# Shaping a minibinder against a YbaK domain protein

The binder covers a mixed surface of strands, helices and loops, where hydrophobic side chains lie among polar and charged ones. This surface belongs to a YbaK/aminoacyl-tRNA synthetase-associated domain-containing protein from Micrococcales.

Target sequence: MPSLEGNLSWAPIAERLDDVAKPVADAVNTVPSARVAIIDPHLADTAAFCDAYDVDPAASANCVVVTGRRGETKTTAAVLVLATDKADINGVVRRHLGARKISFADQSETEVESGMVRGGITPVGLPSDWKLLIDERVVERGEVLVGGGVRGAKIIVDAAELAGLPQAEVLTLAMTEETS

Starting minibinder, 65 residues: MDEELRERKRELLERMRRRIRGFRDRDAASRYGYREIERFEERYGDDDDEADNYLMTILQERFGF

Co-folded model of the target and the binder:
């Protein structure tokens, strides 16, 4: 049966600082309850990960980096929603950022700015000038599974610890529409 | 907006949706889509957030965000 922990071995993040991205490790004190599991880096994408390790997709959260633009102003935000939801990027997120246009952030630029890699992008240890927008359903879940900043590790984090970050805002971000 | 411009915008949106189905890499699909929108804006002078927002939708559908 799928679960938060799946069939992985979890340890406190303080014991696995070498297994996560450096910015994640540097942020360890912001997420004192976090746990880390080592995974096959080829299985880092959420769907493959959940299938391979018997993880409940409803316990996983996707971290999507977006760029909002208005005139010459450019705002970068990480958007955190449950893997079973879709973020209302074009509506709620765009309006919240005050942006006229919104796009997915360029992955190469995201990797350089964050010190994280594709498939491992995580809300833990983000650049301080990025916004972190957290869907209320993530907070209501409590503990959620996110990336480790690298493809070879995942983090279970208390969403309340994420919501307490200075750059974090909790919003209603998930689309309420149920489709097929 | 005049009728001709709306028709050409519809054509842009349909073309992007069709072509993006064929991409395997989200970054490449994103670059393609934003380049097409840029070309449309250059040709018609239309600074339009409808196409950008539609592109986000079809990228989310194709790549699962």
């Amino acid at each position: 049966m799928p679960s938060l922990e799946g069939n992985l071995s979890w340890a406190p993040i303080a014991e696995r600082l070498d297994d996560v991205a450096k910015p994640v490790a540097d942020a360890v004190n912001t997420v004192p309850s976090a746990r880390v599991a080592i995974i096959d880096p080829h299985l880092a994408d959420t769907a493959a990960f959940c299938d391979a390790y018997d993880v409940d997709p409803a316990a996983s959260a996707n971290c999507v980096v977006v760029t909002g633009r208005r005139g010459e102003t450019k705002t970068t935000a990480a958007v955190l929603v449950l893997a079973t939801d879709k973020a209302d990027i074009n509506g709620v997120v765009r309006r919240h950022l005050g942006a006229r246009k919104i796009s997915f952030a360029d992955q190469s630029e995201t990797e350089v700015e964050s010190g994280m890699v594709r498939g491992g992008i995580t809300p833990v240890g983000l650049p301080s000038d990025w916004k972190l927008l957290i869907d209320e359903r993530v907070v209501e879940r409590g503990e959620v599974l996110v990336g480790g900043g690298v493809r070879g590790a995942k983090i279970i984090v208390d969403a309340a610890e994420l919501a307490g970050l200075p750059q974090a805002e909790v919003l209603t971000l998930a689309m309420t529409e149920e489709t097929s | 907006m005049d009728e001709e411009l709306r028709e050409r915008k519809r054509e842009l949106l349909e073309r992007m949706r069709r072509r993006i189905r064929g991409f395997r890499d989200r970054d490449a699909a994103s670059r393609y889509g934003y380049r097409e929108i840029e070309r449309f804006e250059e040709r018609y002078g239309d600074d339009d957030d409808e196409a950008d927002n539609y592109l986000m939708t079809i990228l989310q559908e194709r790549f699962g965000f």

The binder's second and third helices and nearby loops face the target around Ile89, Asn90 and Phe104. All structures and binding outcomes here come from computation, not from measurement. Each variant alters the working design, the best binder so far.

## 1. Positions 34 and 65

Tyrosine 34 to glutamate changes a second-helix residue resting on target Ser103, while phenylalanine 65 to leucine changes the binder's end, which lies against target Val64 and Phe104. Predicted affinity is higher, and both changes are kept. Glu34 only grazes Ser103, and Leu65 retains just the Phe104 contact, so the contacts do not explain the gain.

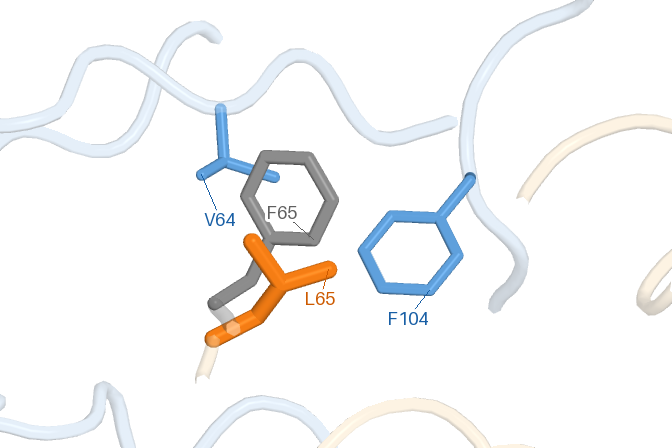
Phenylalanine 65 to leucine beside target Val64 and Phe104, with the old side chain gray, the new one orange and target residues blue. Dashes in these pictures mark polar contacts in a single prediction; the text follows the consensus of the predictions, so the two can differ.

## 2. Positions 26 and 34

Arginine 26 to glutamate and glutamate 34 to methionine both fall in the second helix, where Arg26 leans on target Phe104 and Glu34 brushes target Ser103. The pair is predicted to be harmful. Glu26 hardly reaches the ring and Met34 finds no steady partner. Uncovering Phe104 may be the cost.

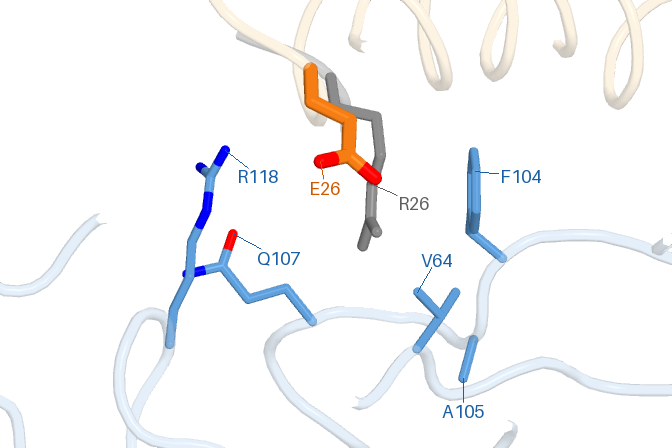
Arginine 26 to glutamate, with target Phe104, Gln107 and Arg118.

## 3. Positions 27 and 53

Aspartate 27 to arginine alters a second-helix contact with target Gln107. Asparagine 53 to histidine alters a third-helix residue whose backbone hydrogen-bonds to target Asn90. The variant comes out behind in the prediction. His53 adds contacts with target Arg94 and Arg100, but Arg27 sits near target Arg118, which loses its salt bridge to binder Asp25. Repulsion between the arginines may outweigh the additions.

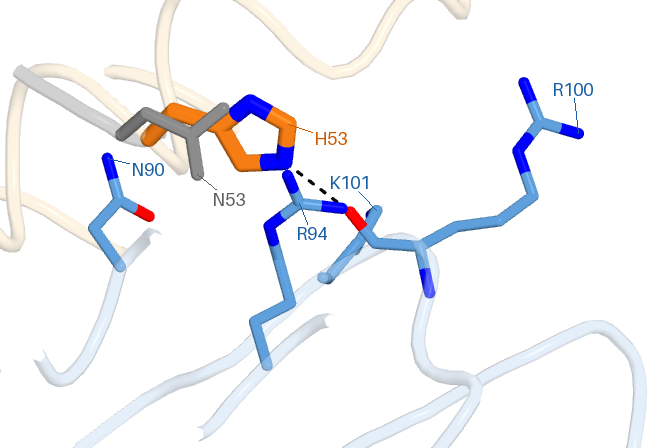
Asparagine 53 to histidine, with target Asn90, Arg94 and Arg100.

## 4. Positions 25 and 53

Asparagine 53 to histidine returns beside target Asn90, now with aspartate 25 to glutamate at the loop residue paired with target Arg118. Predicted affinity is much lower. The binder cannot be placed reliably, leaving no contacts to interpret. His53 is shared with the previous variant, but neither isolates it.

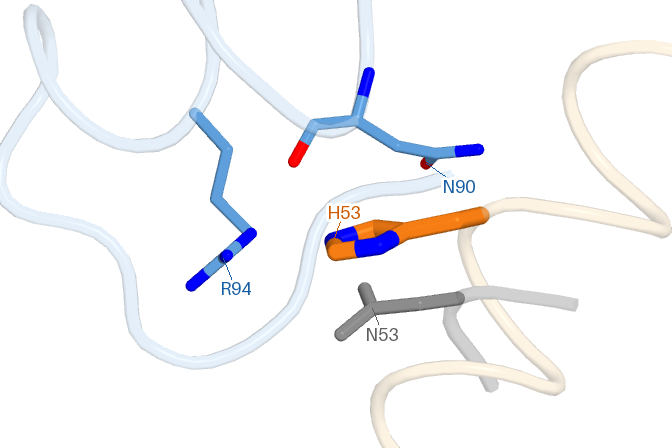
Asparagine 53 to histidine, with target Asn90 and Arg94.

## 5. Positions 34, 64 and 65

This variant combines glutamate 34 to asparagine, glycine 64 to aspartate and leucine 65 to phenylalanine. The old residues respectively skim target Ser103, skim target Lys86 and rest on target Phe104. The predicted effect is neutral, and the working design stays. Asp64 gains a salt bridge to Lys86, while the other two behave much as before. Either leucine or phenylalanine seems acceptable at the binder's end.

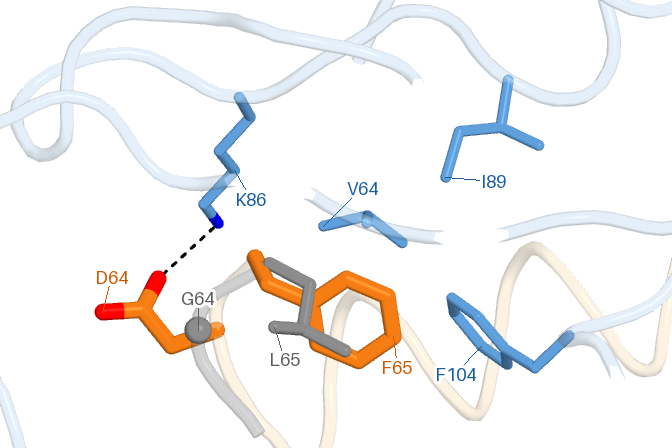
Leucine 65 to phenylalanine and glycine 64 to aspartate, with target Lys86 and Phe104.

## 6. Position 60

Glutamine 60 to methionine replaces a third-helix residue that hydrogen-bonds to the backbone of target Ala87 and touches target Ile89. The predicted effect is negative. Met60 fits against target Ile89 and Phe104 but lacks the amide for that bond, which hydrophobic contact apparently cannot replace.

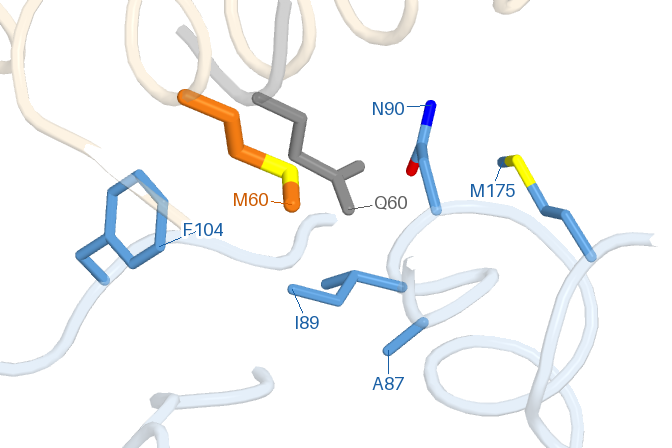
Glutamine 60 to methionine, with target Ala87, Ile89 and Phe104.

## 7. Positions 26 and 53

Arginine 26 to phenylalanine changes a contact with target Phe104, and asparagine 53 to aspartate changes a hydrogen-bonding partner of target Asn90. The pair comes out far behind in the prediction. No trustworthy arrangement of the complex emerges, so the cause remains open.

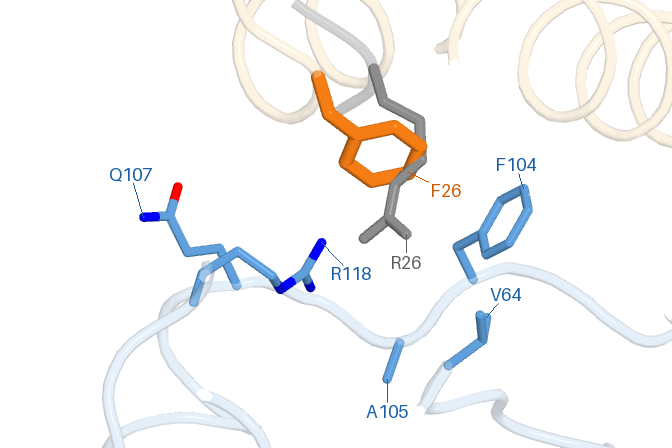
Arginine 26 to phenylalanine, with target Val64, Phe104 and Gln107.

## 8. Positions 26 and 57

Arginine 26 to tryptophan, again at target Phe104, accompanies threonine 57 to tyrosine, at a third-helix residue hydrogen-bonded to target Asn90. Predicted affinity is lower. Trp26 still meets Phe104, but Tyr57 makes no lasting target contact. The lost bond or the bulk of either ring could be responsible.

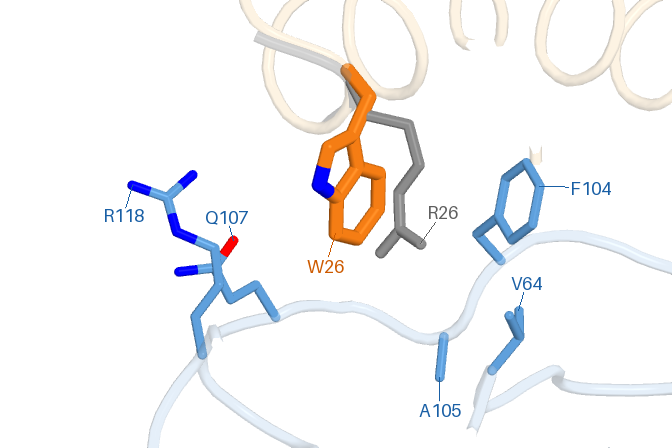
Arginine 26 to tryptophan, with target Phe104, Gln107 and Arg118.

## 9. Positions 26 and 30

Arginine 26 to leucine and serine 30 to arginine lie a helical turn apart. Arg26 touches target Phe104, whereas Ser30 has no consistent target partner. The predicted effect is positive, and both changes join the working design.

Leu26 preserves the Phe104 contact. Arg30 lies along that same residue, hydrogen-bonds to its backbone and forms a salt bridge with target Asp106. Arginine plausibly suits this spot because its hydrocarbon stem can cover a ring while its charged tip reaches polar partners, though the gain belongs to the pair.

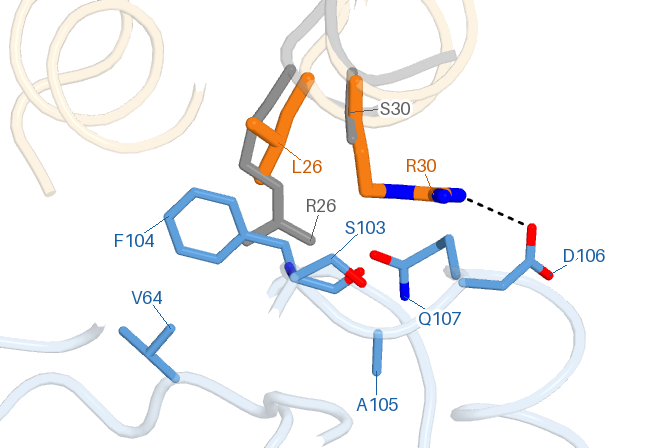
Arginine 26 to leucine and serine 30 to arginine, with target Phe104 and Asp106.

## 10. Positions 26 and 52

Leucine 26 to glutamate changes a neighbor of target Phe104, and aspartate 52 to tryptophan changes a third-helix residue salt-bridged to target Lys101. Together they are predicted to be very harmful. Glu26 leaves Phe104 for target Gln107, Trp52 touches Lys101 without pairing charges, and binder Gln60 loses its bond to target Ala87. As in variant 2, glutamate appears a poor cover for the ring.

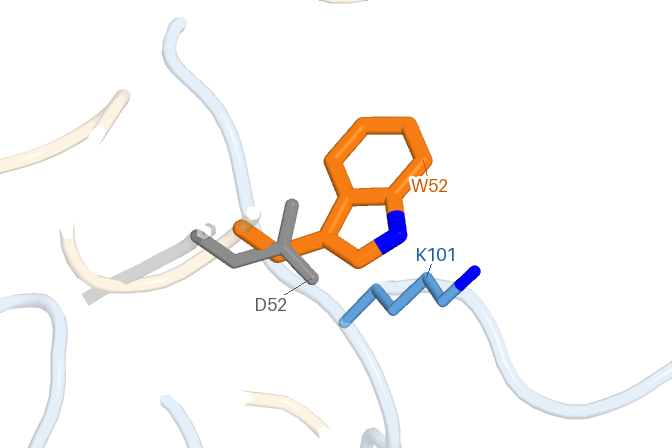
Aspartate 52 to tryptophan, with target Lys101.

## 11. Position 60

Glutamine 60 to lysine replaces the amide bonded to target Ala87, on a residue that now also touches target Phe104. Predicted affinity is far lower. Lys60 keeps the ring contact but loses the bond. Placing a charge beside hydrophobic surface probably adds to the penalty.

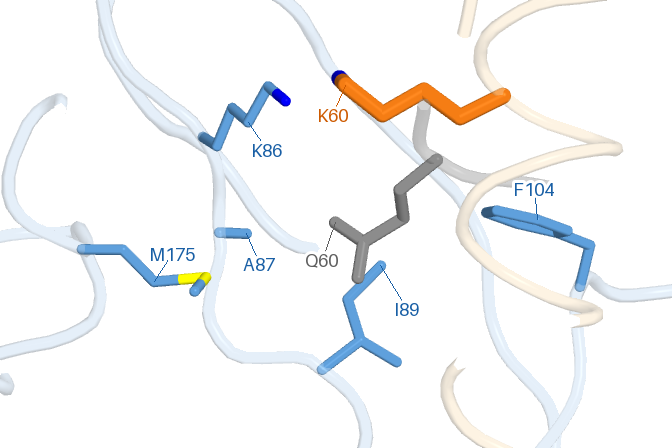
Glutamine 60 to lysine, with target Lys86, Ala87 and Phe104.

## 12. Positions 27 and 60

Aspartate 27 to histidine and glutamine 60 to isoleucine replace residues that hydrogen-bond to the target backbone, at Gln107 and Ala87 respectively. In the prediction, this variant falls far behind. His27 disengages, Ile60 lies against target Lys86 and Ile89, and the binder shifts, breaking salt bridges that include binder Arg30 to target Asp106. The original hydrogen bonds may help hold the helices in place.

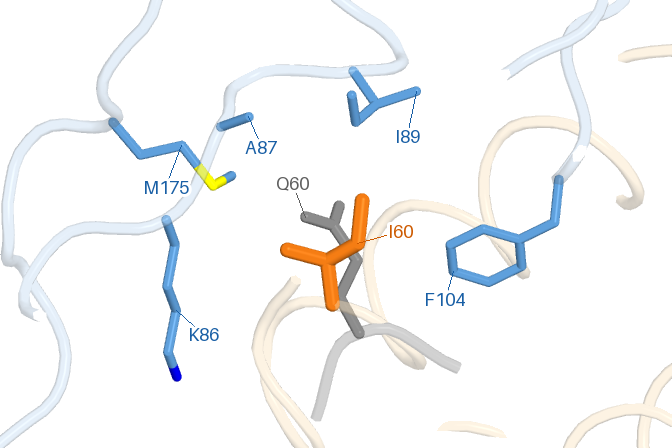
Glutamine 60 to isoleucine, with target Lys86, Ala87 and Ile89.

## 13. Position 65

Leucine 65 to aspartate changes only the terminal residue, which rests on target Phe104. The predicted effect is strongly negative. Asp65 leaves the ring and makes only glancing contact with target Asp85 and Lys86, while binder Asn53 and Met56 lose contacts with target Asn90. This position likely needs a hydrophobic side chain.

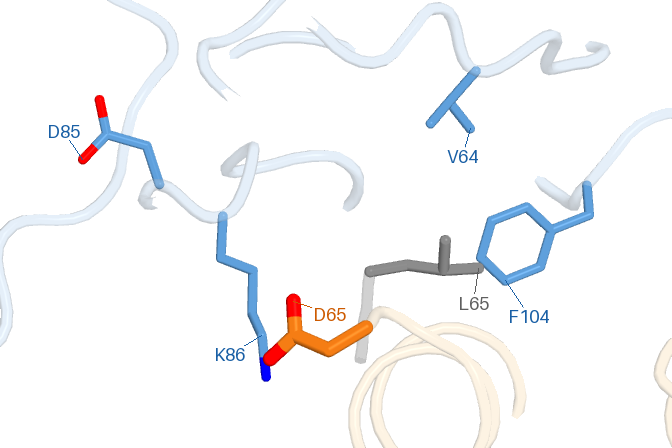
Leucine 65 to aspartate, with target Asp85, Lys86 and Phe104.

## 14. Position 54

Tyrosine 54 to alanine trims a third-helix residue with no stable target contact. The change is predicted to be helpful and is carried forward. Ala54 also stays off the target, although neighboring Asn53 now bonds to target Asn90 through its backbone instead of its side chain. The benefit may be indirect, since the contacts offer no clear explanation.

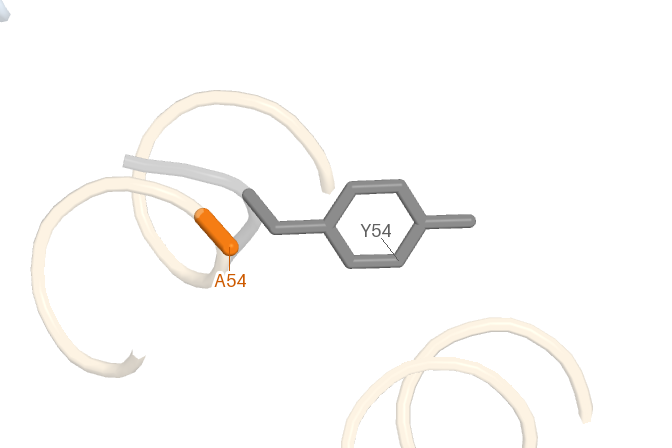
Tyrosine 54 to alanine, with no target residue close enough to draw.

## 15. Positions 32 and 53

Tyrosine 32 to tryptophan affects a second-helix residue without a regular target partner. Asparagine 53 to aspartate affects one that nestles against target Asn90 and bonds to it. Predicted affinity is lower. Trp32 remains unengaged, and Asp53 keeps the backbone bond but loses the packing. A neutral amide may fit better here, though an effect of Trp32 cannot be excluded.

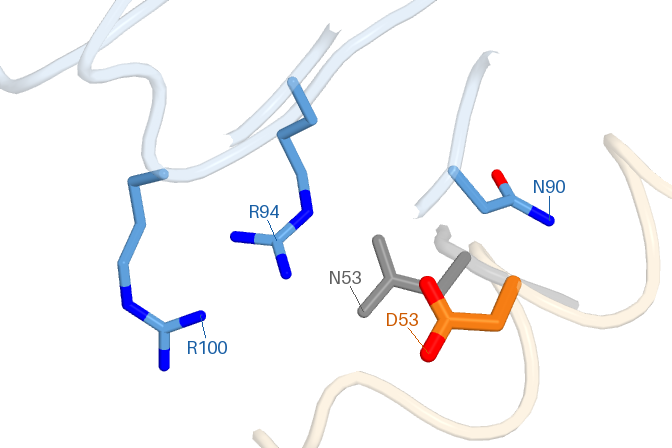
Asparagine 53 to aspartate, with target Asn90, Arg94 and Arg100.

## 16. Positions 30, 47 and 49

Arginine 30 to leucine alters the link to target Phe104 and Asp106. Aspartate 47 to asparagine, in a loop, and aspartate 49 to glutamate, in the third helix, alter salt-bridge partners of target Lys101 and Arg100 respectively. The set comes out far behind in the prediction. Glu49 keeps its bridge, Asn47 loses contact, and Leu30 offers only packing against Phe104. The missing polar interactions are a likely cause.

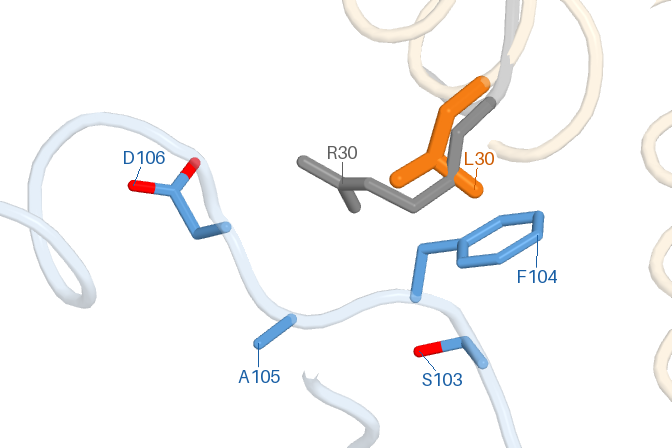
Arginine 30 to leucine, with target Phe104 and Asp106.

## 17. Positions 26, 30 and 56

Leucine 26 to arginine, arginine 30 to asparagine and methionine 56 to phenylalanine all change neighbors of target Phe104. Arg30 also pairs with target Asp106, and Met56 reaches from the third helix to target Ile89, Asn90, Ile102 and Ser103. Predicted affinity is much lower. Arg26 and Phe56 preserve the packing, with Phe56 adding target Val66, but Asn30 loses hold of the target. As in variant 16, removing Arg30 is a plausible cause.

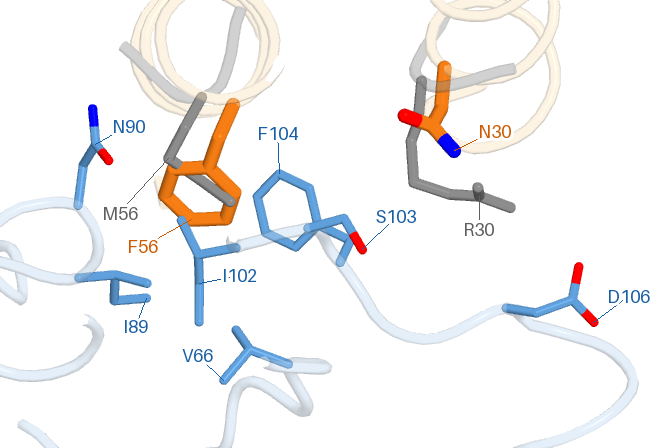
Methionine 56 to phenylalanine and arginine 30 to asparagine, with target Ile89, Phe104 and Asp106.

## 18. Positions 24, 52 and 56

Arginine 24 to aspartate changes a loop residue with no steady target partner, and aspartate 52 to valine changes a partner of target Lys101. With them comes methionine 56 to phenylalanine, over target Ile89, Asn90 and Ile102 through Phe104. The variant comes out ahead in the prediction, and all three changes stay.

Asp24 remains off the target, Val52 trades the Lys101 salt bridge for packing against Asn90, and Phe56 covers the same residues as methionine did. Binder Asp49 gains a bridge to target Arg94, while binder Asp25 loses its bridge to target Arg118. Snugger hydrophobic packing may explain the gain, but no single change can claim it.

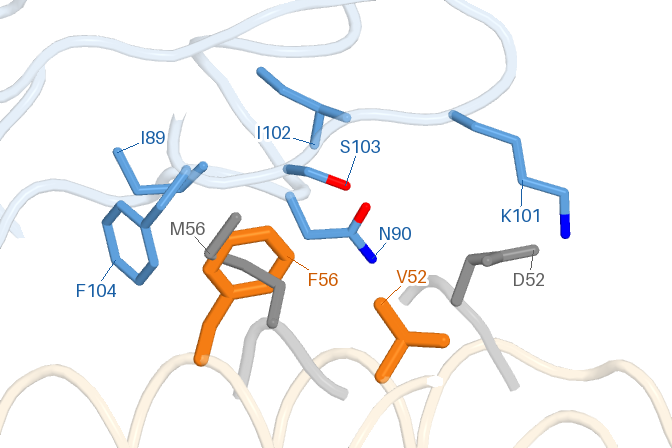
Methionine 56 to phenylalanine and aspartate 52 to valine, with target Asn90, Lys101 and Phe104.

## What this target wants from a binder

Variant 18 is the best design overall, with predicted affinity far higher than at the start and a confidently modelled interface.

Final sequence: MDEELRERKRELLERMRRRIRGFDDLDAARRYGEREIERFEERYGDDDDEAVNALFTILQERFGL

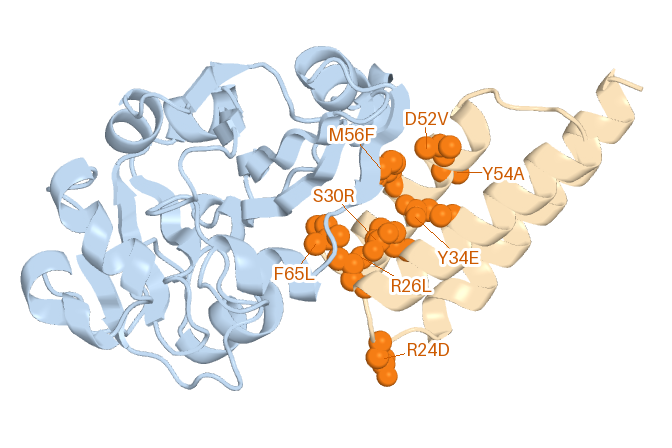
The whole final complex, with the target pale blue, the binder pale orange and side chains that differ from the start as orange spheres.

The predictions favor surrounding target Phe104 with hydrophobic side chains, here binder Leu26, Phe56, Leu59 and Leu65, with Phe56 also covering target Ile89 and Ile102. Around this patch they favor well-placed polar groups: Gln60 bonding to the backbone of target Ala87, Arg30 joining target Phe104 and Asp106, Asp27 bonding to the backbone of target Gln107, and Asn53 meeting target Asn90. Off the contact surface, alanine is preferred to tyrosine at binder position 54.

The clearest things to avoid, each predicted from single changes, are trading Gln60 for methionine or lysine and putting aspartate at position 65. Combined changes also argue, less directly, against glutamate or aromatic rings at position 26 and against replacing Asp27, Arg30 or Asn53. An added contact or salt bridge does not guarantee higher predicted affinity, so the better-supported approach is to keep target Phe104 covered while preserving the hydrogen bonds around it.